# Substitutions in a minibinder against Flagellin, PadR, transcription factor, DNA.8A

The target is Flagellin, PadR, transcription factor, DNA.8A.

Target sequence: MRKDIPLHQYPKDVQIATHMIGLNYKRPYIRHGRRYYKPYRNYFCSALSGPDYETLRKMEKKGYVVSGKPGEKGIYFWMTREGLDWLGEKIRIRIHDPRD

Starting binder: GKRIIWFSAKDFEKKSEKEKNRILNSAIKIIAKKDPEFSQYEKEVLKESPESLAMVLAQINKQSYEKDGELYVKISVDED

This is the structural model for those sequences.
């Protein structure tokens, strides 16, 4: 399997999740042949409608994200531990707890 | 100067508009300094949702706790 797949080739839910934890900006590190990442952020701001919102709501139904209280202009989501584990499996990275 | 507070959404809602603006401006600077992709749109949404602001701050500042279902995050607020 390819070692690195460009982010834009992943499904939309994976792309949003990688953006949510900052993997679109910072890269994982390697230790003993394994890839690891500690998120410096864990949140994503969505409009109250549209394809991002619909994707995030589907992820929420699966338990991968939770949402905050909606504002007038948008709503924040963040990943659960289950969501981080799901993402790590999809991209082959061990994702640490963001708050450790 | 600066002062240290424990930010929470419930306490924030009770503050004067002048104090809310001071806190918001400082919180936004904290987030922008640590999140290179923080956008103007995100700033506007957080200004209207203190609960989301607390959660975002807690993801960036590690000094946070929960008490009676309320999230508190230690932040530095500019007095100017």

All structures and outcomes here come from comparing computed interfaces, and none is measured.

## 1. E37Q+A58W

With E37Q+A58W installed, the design is predicted to bind better and becomes the current lead. Binder loop residue 37 trades its hydrogen bond to target N24 for one to Y40 and settles against Y25. In helix 4, A58 only grazes target R99, whereas W58 packs against it and adds a backbone hydrogen bond. Either substitution could be responsible.

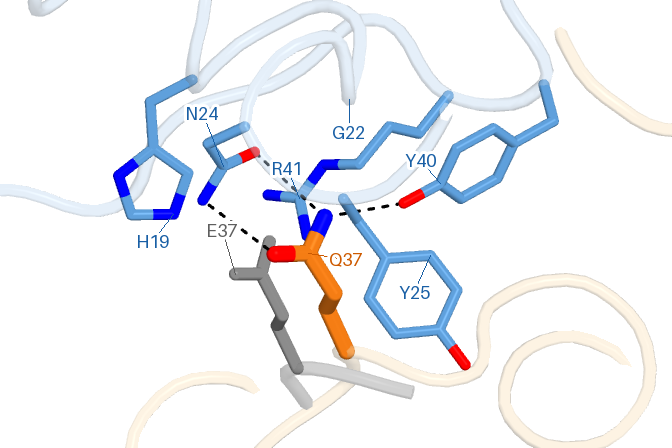
E37Q, with the old side chain gray, the new one orange, and target residues including N24, Y25 and Y40 blue. The close-ups each come from a single predicted structure, whose polar contacts are dashed; a bond that most other predictions lack is treated as absent in the text.

## 2. S49L

The predicted effect of S49L on binding is strongly detrimental. Binder S49 sits in a loop, just brushing target K69, and the mutant cannot be placed reliably on the target. So slight a contact does not explain the loss.

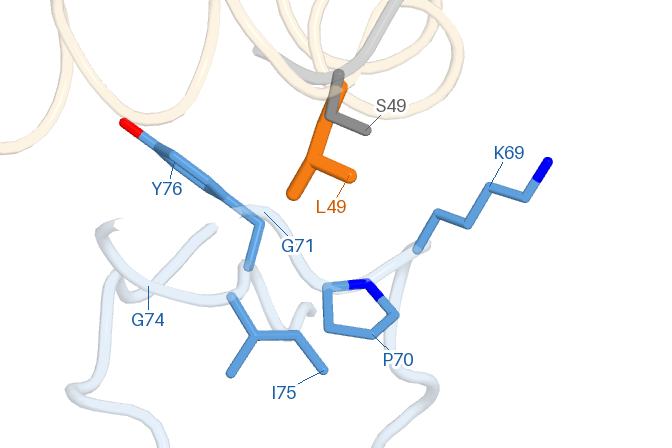
S49L overlaid on the earlier pose, near target K69, P70 and G71.

## 3. E48M

Here E48M sharply lowers predicted binding. In binder helix 3, E48 lies against target G71 and K73 and hydrogen-bonds to the backbone of E72 and K73. The mutant has no dependable pose, but methionine cannot replace a carboxylate's hydrogen bonds, which probably outweigh any repulsion from target E72.

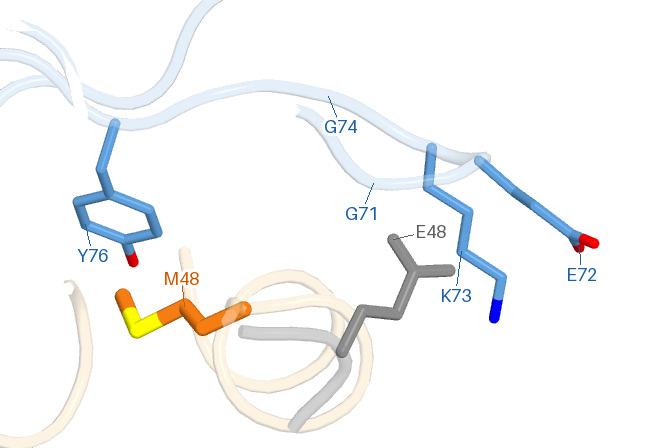
E48M overlaid on the earlier pose, beside target G71, E72 and K73.

## 4. Y41W+M55N+Q59L

If Y41W+M55N+Q59L is applied, binding is expected to go down. In binder helix 3, Y41 hydrogen-bonds to the backbone of target S46 and K73, while W41 only packs against C45, S46 and A47. In helix 4, N55 still touches target W78, and L59 reaches W78 but loses the hydrogen bond to N42.

Binder E51 gains contact with target K69, but binder E44 loses its salt bridge to target K73, and binder E48 its backbone partners. The lost polar contacts plausibly explain the drop, though no single substitution can be blamed.

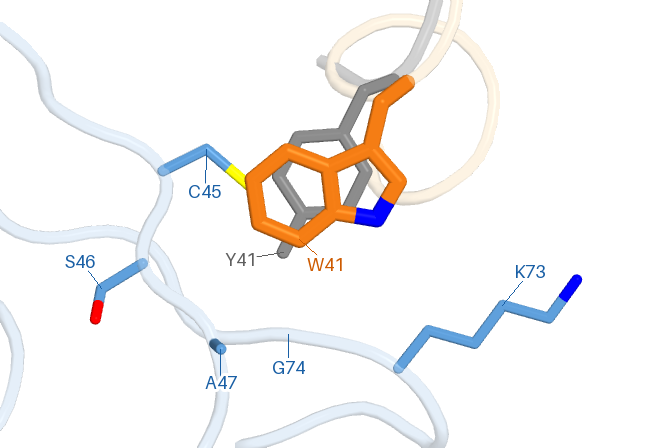
Y41W beside target C45, S46, A47 and K73.

## 5. D35N+E51Q+Q59H

D35N+E51Q+Q59H is very unfavorable for modelled binding. Binder loop residue D35 forms a salt bridge with target R41 and a hydrogen bond with Y43, and asparagine removes its charge. Histidine may also disturb binder Q59's hydrogen bond to target N42, while binder E51 has little contact to lose. The mutant's placement is too uncertain to check either idea.

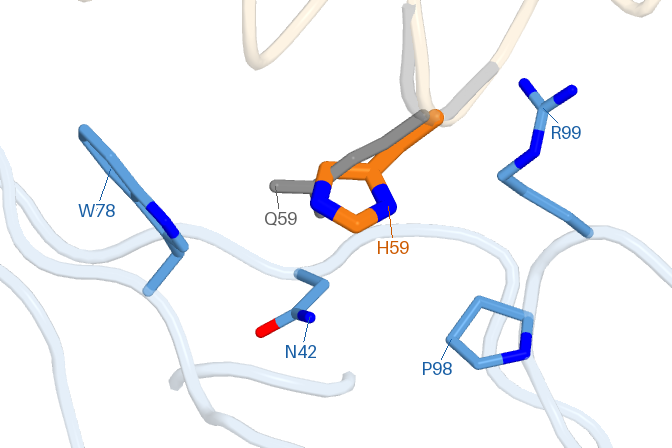
Q59H overlaid on the earlier pose, near target N42, W78 and R99.

## 6. V56T+W58F+S64D

With V56T+W58F+S64D installed, the design is predicted to be a far poorer binder, with no convincing docked arrangement. Threonine puts a hydroxyl where binder V56 meets target Y43 and Y76. Binder W58 and strand residue S64 both engage target R99, so the other substitutions alter that patch together. The individual effects cannot be separated.

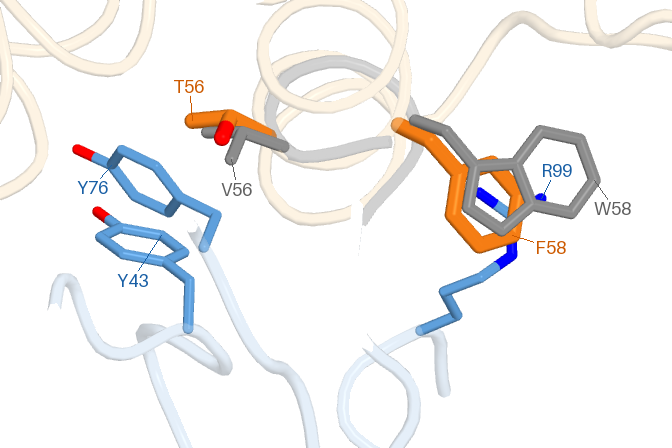
V56T+W58F overlaid on the earlier pose, with target Y43, Y76 and R99.

## 7. V56A

The computed effect of V56A on binding is about neutral, and the current lead keeps its valine. Alanine still touches target Y43 but no longer reaches Y76, which suggests that this helix 4 position does not need valine's full bulk.

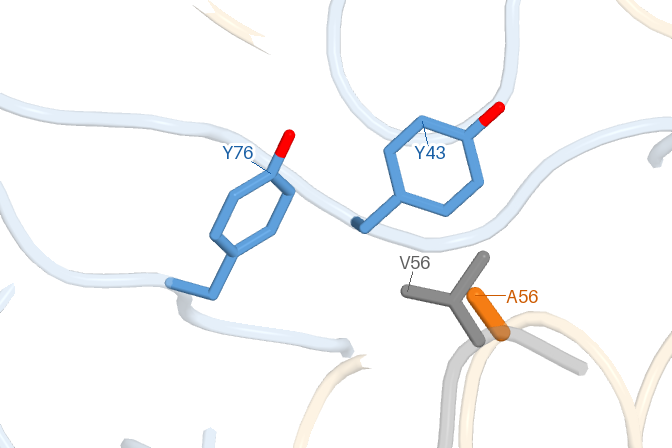
V56A with target Y43 and Y76.

## 8. I31E+E48R+S52P

Here I31E+E48R+S52P greatly lowers predicted binding and leaves the pose unresolved. Binder I31, in helix 2, hardly meets target Y43. E48R reverses the charge of a side chain that bonds to the target backbone at E72 and K73. S52P puts proline into helix 4 against target Y76 and could distort the helix. Any of these may contribute.

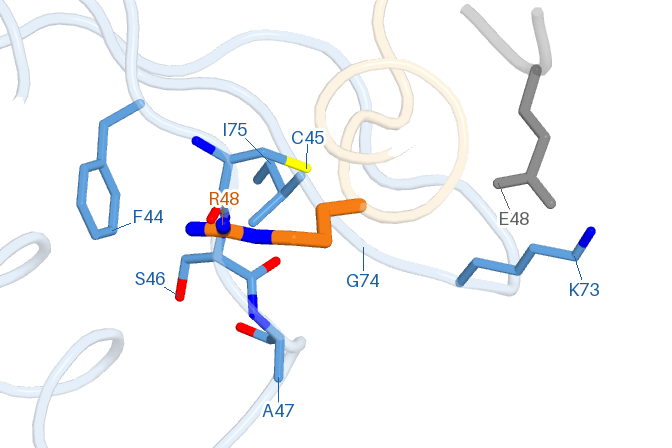
E48R overlaid on the earlier pose, near target C45, S46, K73 and G74.

## 9. D35V+E48Y+S49D

If D35V+E48Y+S49D is applied, predicted binding falls steeply, and no reliable complex emerges. The binder loses the carboxylate paired with target R41 and the one bonded to the target backbone at E72 and K73. Those losses are likely causes, though the new aspartate near target K69 cannot be cleared.

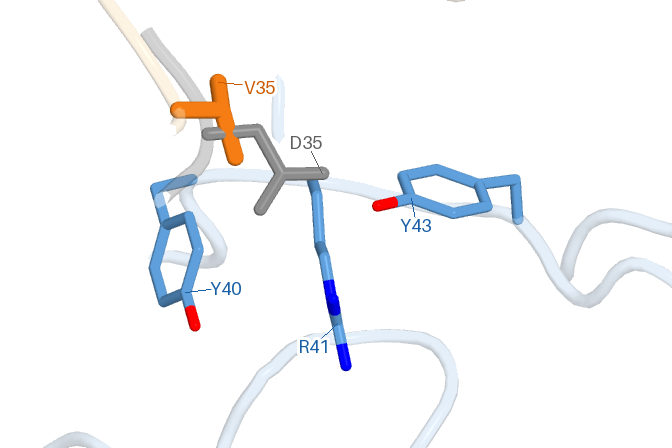
D35V with target Y40, R41 and Y43.

## 10. Q37R+Y41F

Q37R+Y41F is roughly neutral for predicted binding and is not carried forward. Binder R37 stays against target Y25 without the hydrogen bond to Y40. Binder F41 gives up tyrosine's bonds to the target backbone but packs against C45, S46 and K73. The ring may therefore matter more than the hydroxyl, unless the arginine compensates.

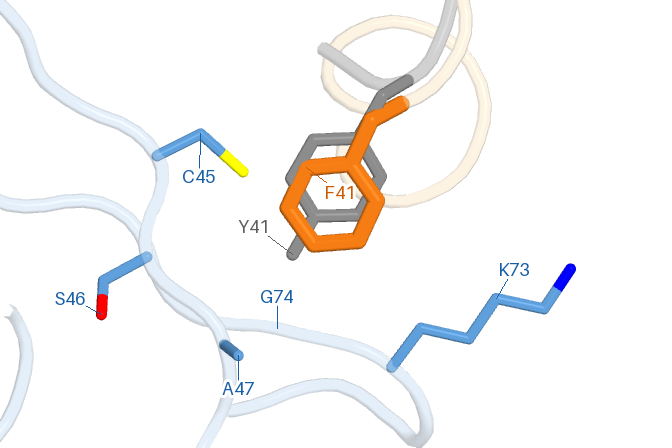
Y41F beside target C45, S46 and K73.

## 11. D35R+S49N

With D35R+S49N installed, the design is expected to bind far worse, and its position on the target is uncertain. Binder residue 35 now offers a positive charge to target R41, its former salt-bridge partner. Repulsion is a reasonable guess, but mutant 2 shows that changing binder position 49 can be costly by itself.

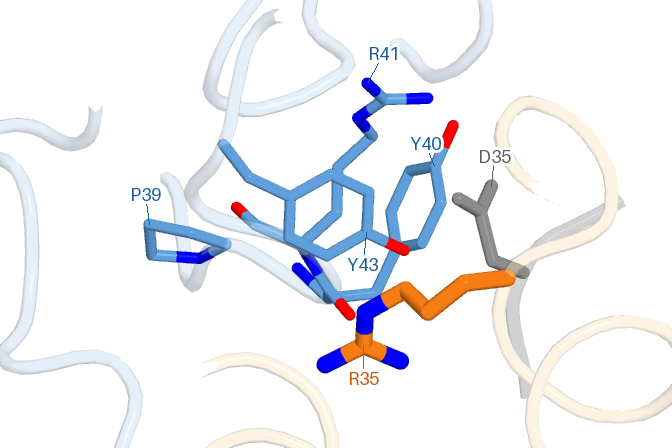
D35R overlaid on the earlier pose, near target Y40, R41 and Y43.

## 12. S52T

The effect of S52T on predicted binding is favorable, so it joins E37Q+A58W in the current lead. Both serine and threonine rest against target Y76 from helix 4, and binder Q59 loses its hydrogen bond to target N42. The extra methyl may fit the aromatic surface more snugly, but the contacts show no clear cause.

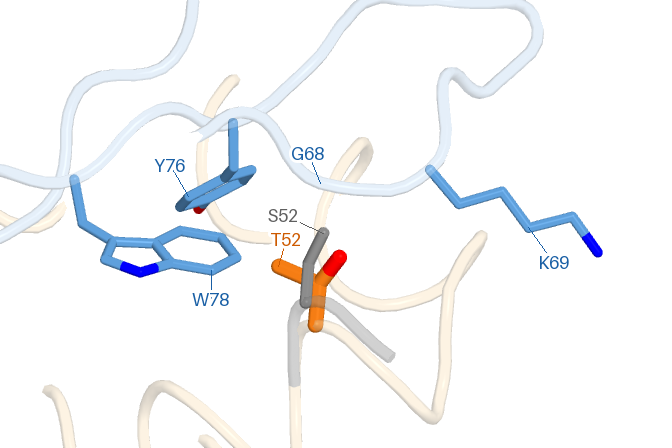
S52T near target K69, Y76 and W78.

## 13. S49L+I60Y+N61V

Here S49L+I60Y+N61V raises predicted binding, and all three enter the current lead. In binder helix 4, I60 only skims target Y40, whereas Y60 hydrogen-bonds to the Y40 backbone and both packs against and bonds to Y43. Binder L49 meets target G71, and binder V61 makes no lasting contact. Binder T52 and Q59 gain packing on target W78 and Y43 respectively, while target K73 loses its salt bridge to binder E44 and its packing with binder E48.

The tyrosine is a tempting explanation, but it is never tested alone. Note that S49L, very damaging in mutant 2, is accommodated in this background.

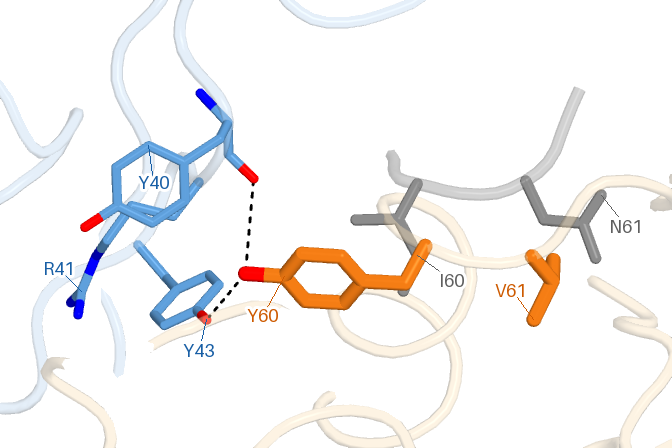
I60Y+N61V with target Y40, R41 and Y43.

## 14. E44G+Q59L

If E44G+Q59L is applied, modelled binding drops a long way, leaving no trustworthy pose. Binder E44 now scarcely reaches target K73, but glycine could loosen helix 3. Leucine cannot reproduce the hydrogen bond from binder Q59 to the backbone of target N42. Either change could hurt.

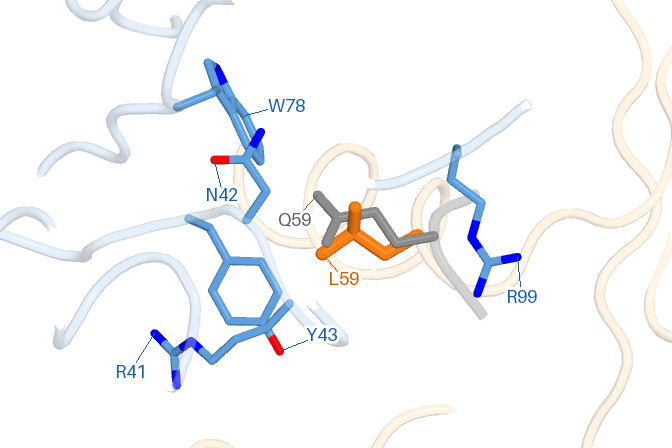
Q59L overlaid on the earlier pose, near target N42, Y43 and W78.

## 15. M55Q+V56L

M55Q+V56L is about neutral for computed binding, so the current lead stands. Binder Q55 keeps the contact with target W78, and binder L56 those with target Y43 and Y76. Binder E42 loses its salt bridge to target R41 and changes how it bonds to Y76. The preserved packing probably explains the tolerance.

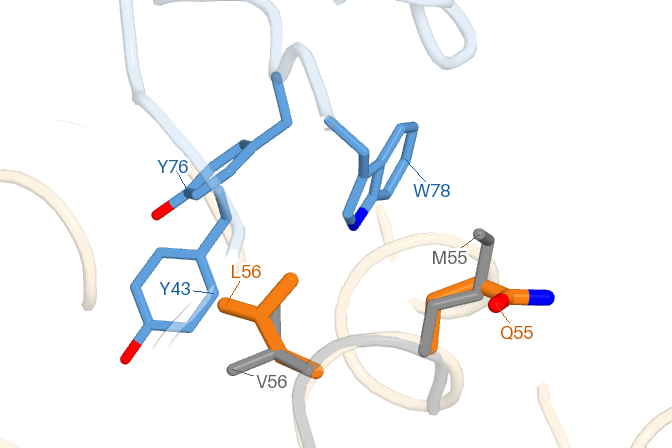
M55Q+V56L with target Y43, Y76 and W78.

## 16. W58A

With W58A installed, the design is predicted to bind about equally well, and the current lead retains W58. Alanine replaces packing against target R99 with a backbone hydrogen bond, and binder E48 regains packing with target K73. The indole looks dispensable here, hinting that E37Q may have mattered more in mutant 1.

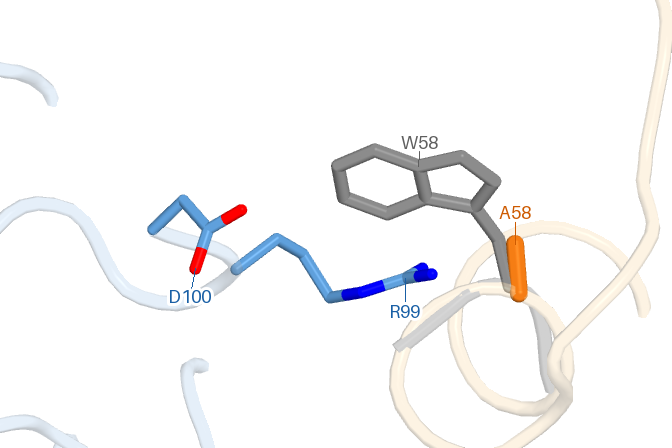
W58A beside target R99 and D100.

## 17. F38V+V45L+L46K

The predicted effect of F38V+V45L+L46K on binding is severely detrimental, with no settled pose. In binder helix 3, V45 nestles among target C45, K73, G74 and Y76, where leucine may be too large. L46K puts a charge into a hydrophobic contact with target Y76. Binder F38 has only marginal target contact but could support the binder's own fold.

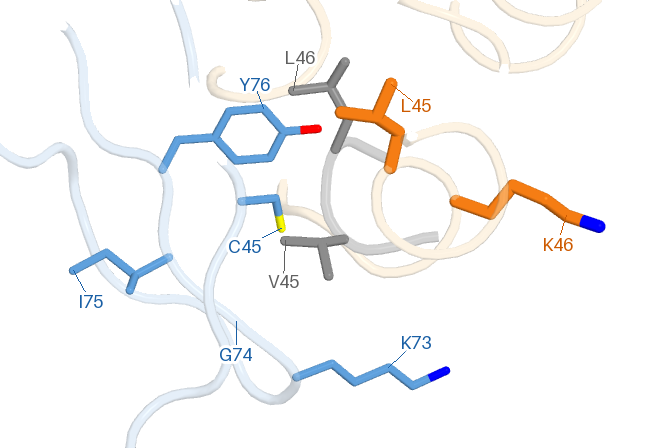
V45L+L46K overlaid on the earlier pose, near target C45, G74 and Y76.

## 18. V56K

Here V56K lowers predicted binding by a wide margin. Lysine still lies against target Y43 and Y76, but binder Y41 loses its bond to target S46, and binder E48 loses its packing with target G71 and its bond to K73. Since alanine and leucine are tolerated, the likely problem is a long, charged side chain between aromatic rings, which unsettles helix 3's contacts.

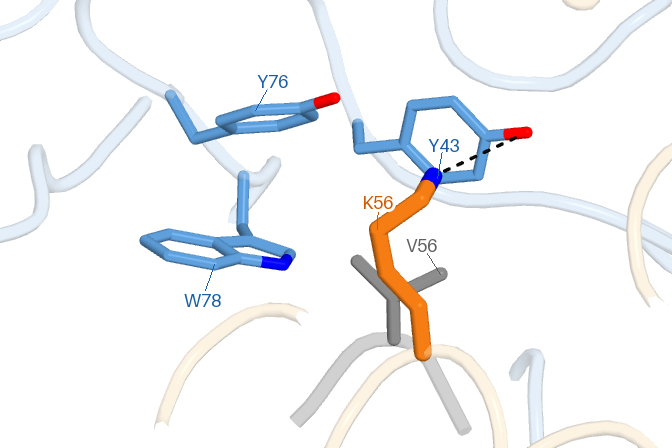
V56K with target Y43, Y76 and W78.

## What this target wants from a binder

The best design is mutant 13, which carries E37Q+S49L+S52T+A58W+I60Y+N61V. It has a confidently modelled interface and is predicted to bind far better than the start.

Final binder: GKRIIWFSAKDFEKKSEKEKNRILNSAIKIIAKKDPQFSQYEKEVLKELPETLAMVLWQYVKQSYEKDGELYVKISVDED

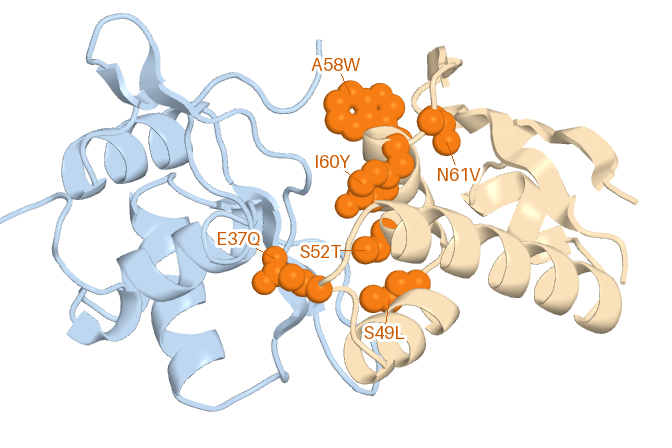
The final complex, with the target pale blue, the binder pale orange and side chains that differ from the start as orange spheres.

The predictions favor uncharged packing over target Y43, Y76 and W78, supplied by binder V45, L46, T52, M55 and V56. The cleanest evidence is for threonine over serine at 52 and for a nonpolar residue at 56, where size is flexible.

Around that patch, they favor polar anchors: an acid at binder 35 for target R41, and glutamate at binder 48 for the backbone of target E72 and K73. Binder Q37, Q59 and Y60 add hydrogen bonds around target N24, Y40, N42 and Y43. Of these anchors, only 48 is tested alone. Tyrosine or phenylalanine appears to serve at binder 41, and 58 needs no large ring.

The predictions argue against lysine at binder 56, against removing the acids at 35 or 48 and, more tentatively, against proline or glycine in the contacting helices. Leucine at 49 depends on its background and should not be transferred on its own.